Interviewer: The binder is meant to cover a surface of beta strands and adjoining loops on a Streptomyces lipid/polyisoprenoid-binding YceI-like domain-containing protein.

The target sequence is: MGAATALVQLLSENPQLPVASWSVGEFALHGHLHDGGFGALGRYAGVLGGSIRPGVDFRLDGRALRAHRLSATWRDIPVQVEVILPVAAESAVAA

The starting design, a helical minibinder of 94 residues, is: SNGSPENDEEVKAVLRDALHRLLDFIDNNEVSDEIREELQDAVDVINYAIYYSASTEVVRKVLRLLEALAQHGVVRDLVRPYIEQLRRLLRERQ

Here is the predicted structure of the unmutated complex.
Amino acid sequence: MGAATALVQLLSENPQLPVASWSVGEFALHGHLHDGGFGALGRYAGVLGGSIRPGVDFRLDGRALRAHRLSATWRDIPVQVEVILPVAAESAVAA
Amino acid sequence: SNGSPENDEEVKAVLRDALHRLLDFIDNNEVSDEIREELQDAVDVINYAIYYSASTEVVRKVLRLLEALAQHGVVRDLVRPYIEQLRRLLRERQ
């Protein structure tokens, strides 16, 4: 089964999943979540399994940011889903 | 800077191609933890540029990350074409 077919099956079987932008490789999927933060990533983890790992902090537009990346396997297709979030505990005091 | 020039679509096209190539490399190759972290950092900022803001500041950050990656022989040929293209596109904005 190719990655594009697996993505269609994933999304059609799980219509409750948050909207993501997908990069479809030949045999791998990479999703990027624009909204919903850790909650949205958690919904993907609930369906896909796997593990979530944080990336290294980076600064853009005056903000400290961190990518959080789920790595899983869905029907033999590697799937990664990520979300970029502010470093909330240390940077979001004034929010 | 302000008044983003006509090359915004071209910048994003370069970034989408770079994103695909970097992700394919990460998926199919083993590298040191240092290089893997640098690749992931570039992917994260490229994703930011494509989906949130391709400002000149952000594109320059992408360029700096790719230039750092180019110091490692294993990924130099992978990233060099994107470095050259982004430098050209940034000069055209000025």

How should we read the comparisons?

Designer: Every structure and binding effect here, however plausible, is computed rather than measured. Each design mutates the parent, meaning the best binder so far, and is compared with it.

Interviewer: How does a design fare with methionine in place of Tyr48, on helix 2, and lysine in place of Glu57, on helix 3?

Designer: The parent has no reliable modelled pose, so its contacts are unknown. This design is predicted to fare worse, and it too lacks a pose that could explain why.

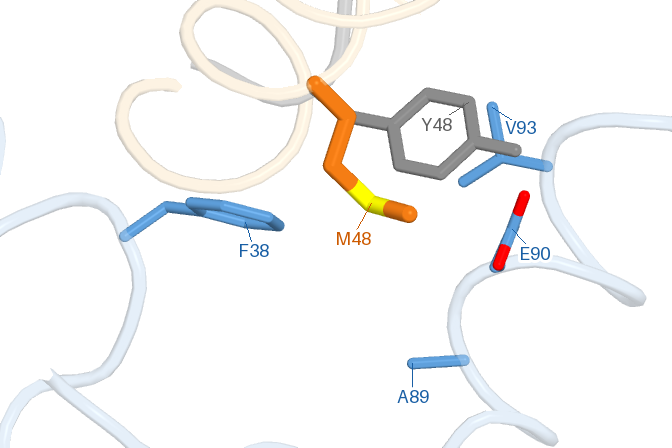
Methionine (orange) in place of Tyr48 (gray), with the parent overlaid on the new pose near target Phe38, Ala89, Glu90 and Val93 (blue). Each close-up shows one of several predicted models, with close polar atoms joined by dashes; the description keeps to bonds found in a majority of the models.

Interviewer: Does tryptophan in place of Asp44, on helix 2, compromise recognition?

Designer: Yes, predicted recognition suffers. Neither binder docks convincingly, so the cause is unclear.

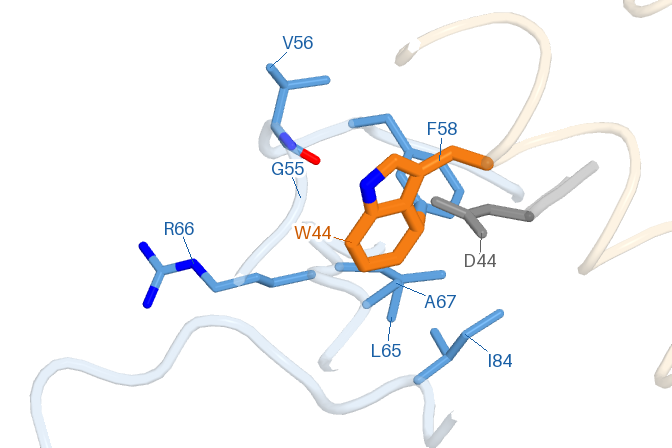
Tryptophan in place of Asp44, with target Val56, Phe58, Ala67 and Ile84.

Interviewer: Evaluate valine in place of Leu23, on helix 1, with glutamate in place of Ser53, in a loop.

Designer: It is expected to underperform the parent. Its placement stays uncertain, and neither mutation can be singled out.

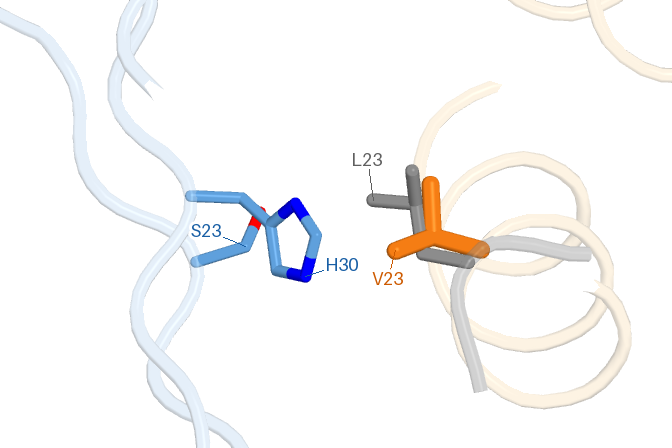
Valine in place of Leu23, with target Ser23 and His30.

Interviewer: Suppose alanine goes in place of both Leu23 and helix 2's Tyr51. What happens?

Designer: Predicted binding weakens. Two large side chains are trimmed, but without a dependable pose I cannot say what is lost.

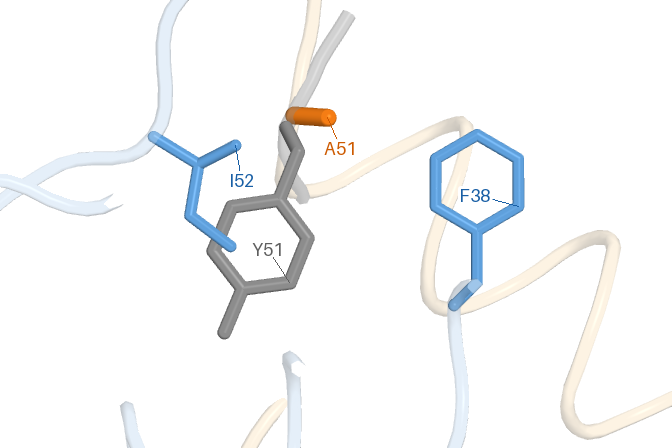
Alanine in place of Tyr51, with the parent overlaid on the new pose near target Phe38 and Ile52.

Interviewer: Is alanine in place of Val58, on helix 3, a help, a hindrance or neither?

Designer: A large help, by prediction, and this becomes the parent. The binder now has a well-defined pose, with Ala58 against target Leu60. Alanine is smaller than valine and suits helices better, which may let helix 3 settle against that leucine.

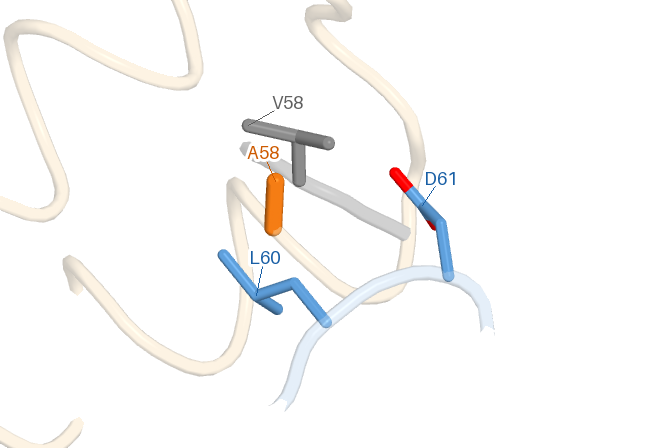
Alanine in place of Val58, with target Leu60 and Asp61.

Interviewer: Would isoleucine in place of Glu57 improve our hit?

Designer: Glu57 rests on target Leu60 and hydrogen-bonds to the backbone of target Asp61, despite their like charges. The prediction is a setback. Isoleucine only grazes Leu60, and losing the packing and the bond probably outweighs any relief from repulsion.

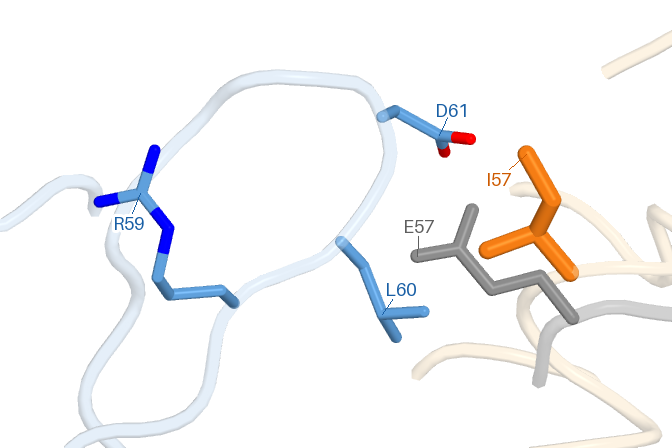
Isoleucine in place of Glu57, with target Arg59, Leu60 and Asp61.

Interviewer: How does tyrosine in place of Asp24, on helix 1, fare alongside aspartate in place of Tyr48?

Designer: Asp24 has no lasting contact, while Tyr48 lies against target Phe58, Leu60, Asp61 and Leu65, hydrogen-bonding to Asp61 and Arg63. The pair is predicted to fare far worse. The pose becomes unreliable, plausibly through loss of the Tyr48 ring, though either mutation could contribute.

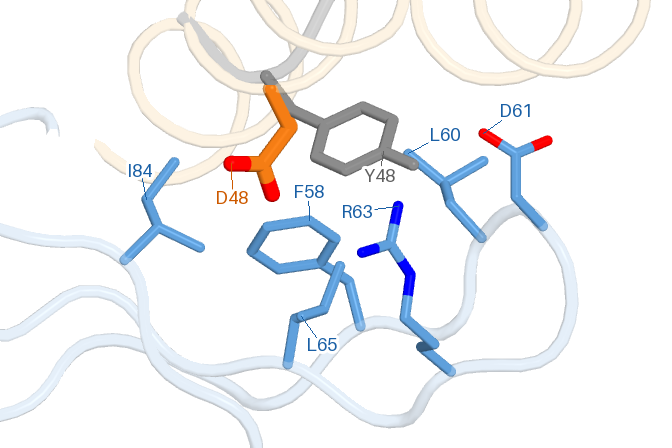
Aspartate in place of Tyr48, overlaid on the parent's pose near target Phe58, Leu60, Asp61 and Leu65.

Interviewer: Does asparagine in place of Tyr48, alone, compromise recognition of that same patch?

Designer: Yes, severely, in the prediction. No clear pose remains, suggesting that a small polar side chain, even uncharged, cannot replace a ring on this largely hydrophobic surface.

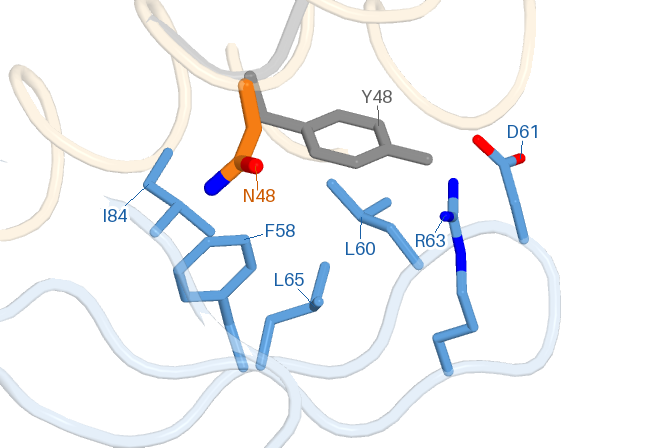
Asparagine in place of Tyr48, overlaid on the parent's pose near target Phe58, Leu60, Asp61 and Leu65.

Interviewer: Evaluate tryptophan in place of Tyr48.

Designer: It is expected to underperform the parent. Tryptophan covers target Phe58, Leu60, Arg63, Leu65 and Ile84, but the tyrosine's hydrogen bonds disappear and binder Tyr52 loses contact with Ile84. The site seems to prefer tyrosine's size and hydroxyl.

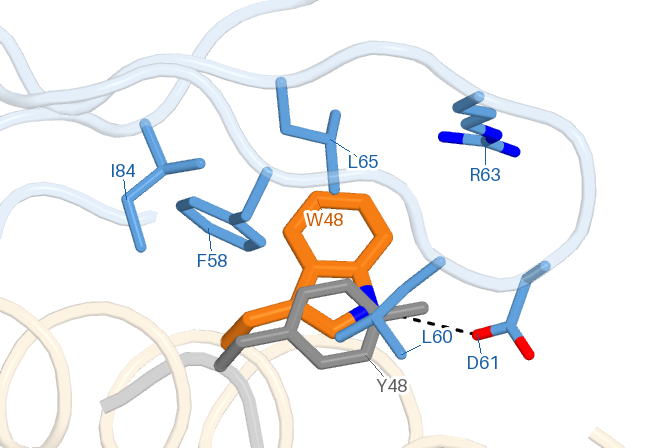
Tryptophan in place of Tyr48, with target Phe58, Leu60, Arg63, Leu65 and Ile84.

Interviewer: Suppose helix 2 has glutamate in place of Gln40 and leucine in place of Asn47.

Designer: Gln40 leans on target Arg69, while Asn47 meets target His32 and hydrogen-bonds to target Glu82. Predicted binding weakens sharply, leaving no trustworthy pose. Leucine cannot make that bond, which may matter, but the two effects are not separated.

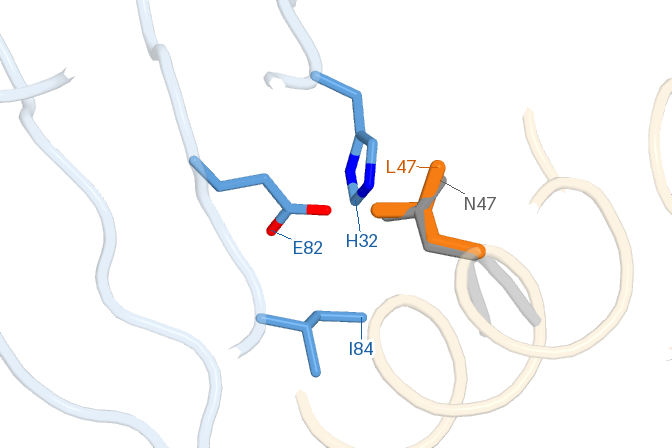
Leucine in place of Asn47, overlaid on the parent's pose near target His32, Glu82 and Ile84.

Interviewer: What is your verdict on glutamate in place of Asp44?

Designer: Asp44 forms a salt bridge with target Arg69, close to the negative charge of target Glu82. The mutation is a predicted hindrance. Glutamate keeps both relationships and reaches target Ala67, but binder His20 loses its hydrogen bond to target Ser23. The longer side chain may nudge the binder out of position.

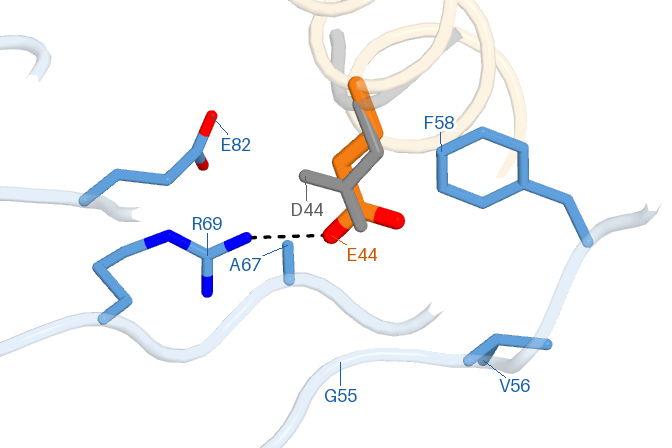
Glutamate in place of Asp44, with target Ala67, Arg69 and Glu82.

Interviewer: Would leucine in place of both Asp44 and Ala58 be an improvement?

Designer: Those residues supply the bridge to target Arg69 and contact with target Leu60, respectively. A large setback is predicted, with no settled pose. Crowding at position 58 would fit alanine's advantage over valine, though position 44 may contribute too.

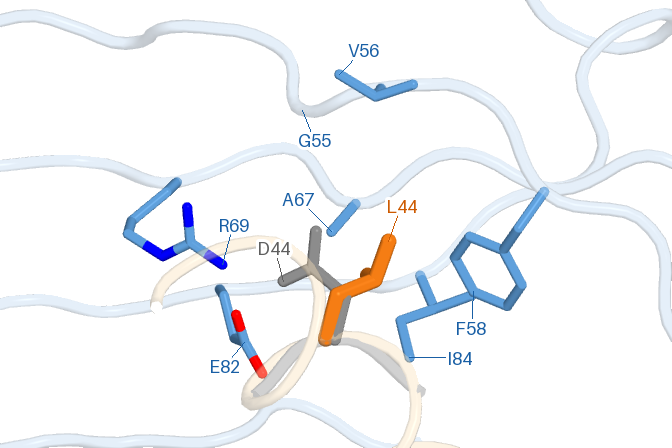
Leucine in place of Asp44, overlaid on the parent's pose near target Phe58, Ala67, Arg69 and Glu82.

Interviewer: How does alanine in place of Asn47 fare?

Designer: Asn47 engages target His32 and Glu82, and alanine is predicted to fare worse. The binder adopts a different pose, with Ala47 against target Phe38, so the asparagine's polar contact probably helps set its orientation.

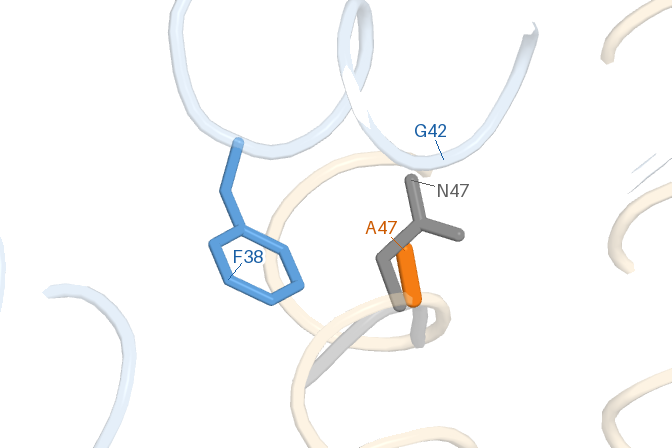
Alanine in place of Asn47, with the parent overlaid on the new pose near target Phe38 and Gly42.

Interviewer: Does aspartate in place of Tyr52, on helix 2, compromise recognition?

Designer: Tyr52 sits against target Ile84. Predicted recognition is badly compromised, and the binder can no longer be placed reliably. A short, charged side chain is probably a poor substitute beside that hydrophobic residue.

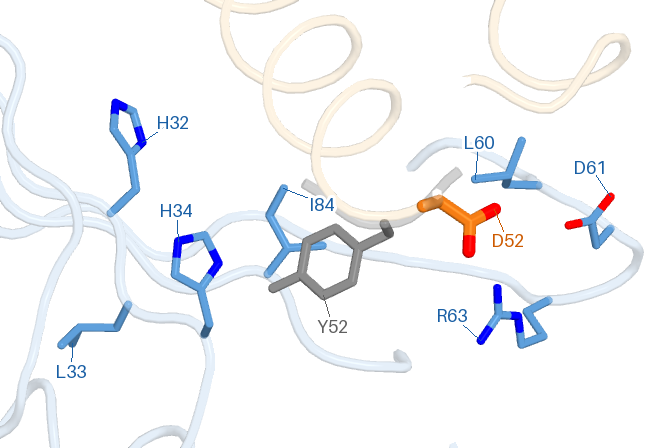
Aspartate in place of Tyr52, with target His32, His34, Leu60 and Ile84.

Interviewer: Evaluate tyrosine in place of Ser53.

Designer: This loop serine just brushes target Asp61. The design is expected to underperform. The new ring finds no steady partner, binder Tyr48 trades packing against target Asp61 for Ile84, and binder Tyr51 and Tyr52 lose target Ser21 and Ile84, respectively. The bulk seems to disturb its neighbours.

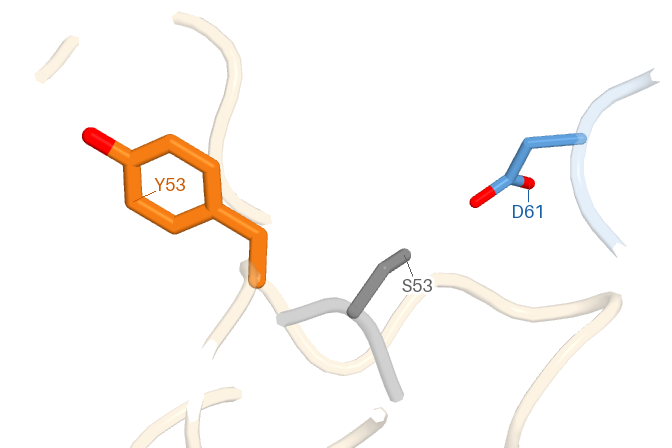
Tyrosine in place of Ser53, with target Asp61.

Interviewer: Suppose glutamine goes in place of Val43, on helix 2.

Designer: Val43 makes no consistent target contact. Predicted binding improves greatly, and this becomes the parent. Glutamine only skims target Arg69 and Glu82, while binder His20 loses its bond to target Ser23. A neutral polar group may suit those charged neighbours, but the contacts do not explain so large a gain.

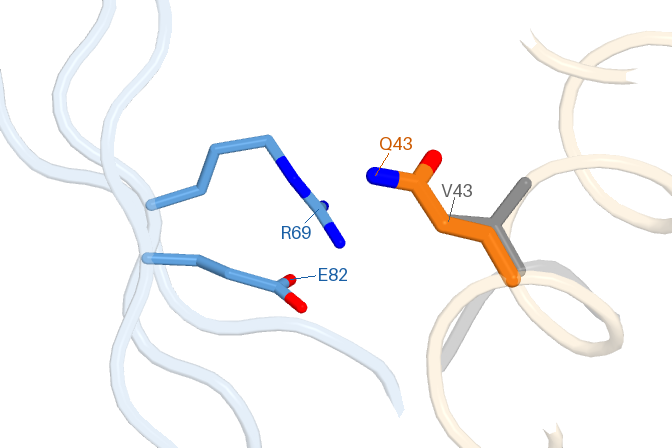
Glutamine in place of Val43, with target Arg69 and Glu82.

Interviewer: Lysine in place of Tyr48, with threonine in place of Tyr51: help, hindrance or neither?

Designer: Tyr48 covers target Phe58, Leu60 and Leu65 and bonds to Asp61, while Tyr51 lies against target Ser21, His32 and His34. A major hindrance is predicted, with no dependable pose. Removing both rings probably costs too much packing, though each one's share is unknown.

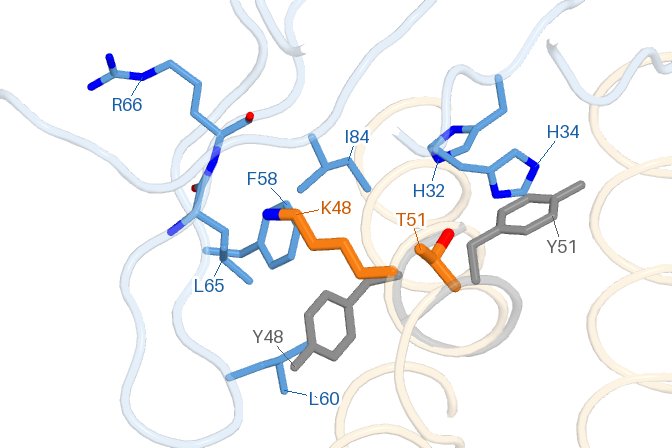
Lysine in place of Tyr48 and threonine in place of Tyr51, overlaid on the parent's pose near target His32, His34, Phe58 and Leu60.

Interviewer: Would asparagine in place of Asp41 and proline in place of Asp44, both on helix 2, improve our hit?

Designer: Asp41 scarcely reaches target Val56. In this parent, Asp44 contacts target Phe58 and Ala67 and bridges to Arg69, near Glu82. An improvement is predicted, and both mutations are kept.

Asn41 now rests on target Val56, and Pro44 on target Phe58, Ala67 and Ile84. Hydrogen bonds form from binder His20 to target Ser23, binder Asp24 to the backbone of target Glu26, and the backbone of binder Gln40 to target Arg69. The salt bridge goes, as does binder Tyr52's contact with Ile84. Proline often strains helices, but compact packing and less repulsion from Glu82 may compensate. Neither mutation can take sole credit.

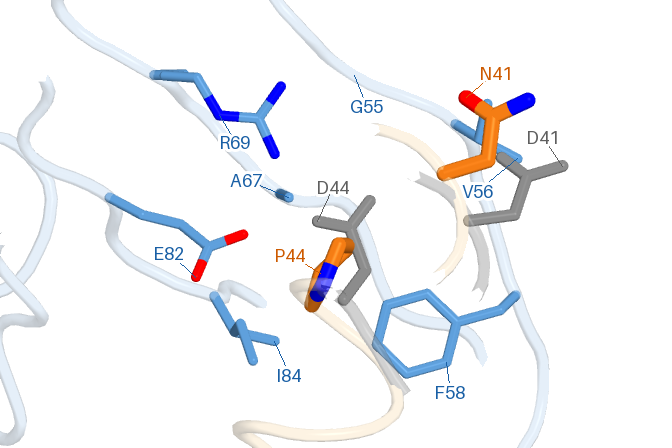
Proline in place of Asp44 and asparagine in place of Asp41, with target Val56, Phe58, Ala67, Arg69 and Ile84.

Interviewer: Which design is best overall?

Designer: That last one, which carries Asn41, Gln43, Pro44 and Ala58 and is predicted to be far better than the start.

Its sequence is: SNGSPENDEEVKAVLRDALHRLLDFIDNNEVSDEIREELQNAQPVINYAIYYSASTEAVRKVLRLLEALAQHGVVRDLVRPYIEQLRRLLRERQ

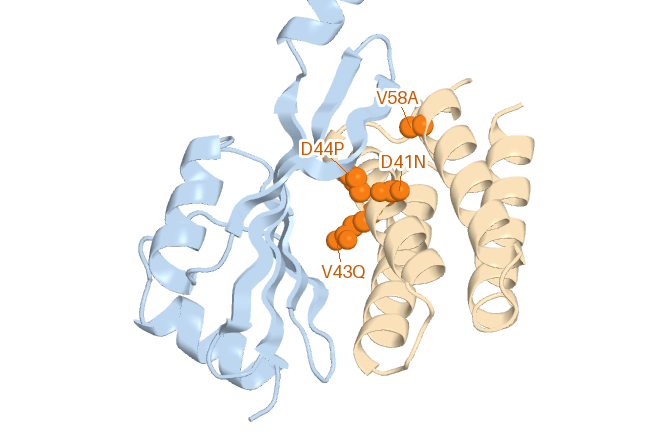
The final complex, with the target pale blue, the binder pale orange and side chains that differ from the start as orange spheres.

Interviewer: What does this target want from a binder?

Designer: The predictions favor an interface centred on helix 2. Tyrosine at binder position 48 covers target Leu60 and Leu65 while bonding to Asp61, and asparagine at 47 links target His32 and Glu82. Binder Tyr51 lies over the target's His32 and His34. Polar glutamine is favored at 43, as is the combination of neutral asparagine at 41 and compact proline at 44.

On helix 3, the predictions favor a small alanine at 58 and a hydrogen-bonding glutamate at 57, which join binder Lys61 around target Leu60. Helix 1 adds hydrogen bonds through His20, Asp24 and Asp27.

They argue against replacing Tyr48, even with a larger ring, putting aspartate at 52, removing the hydrogen-bonding groups at 47 or 57, and adding bulk at 44, 53 or 58.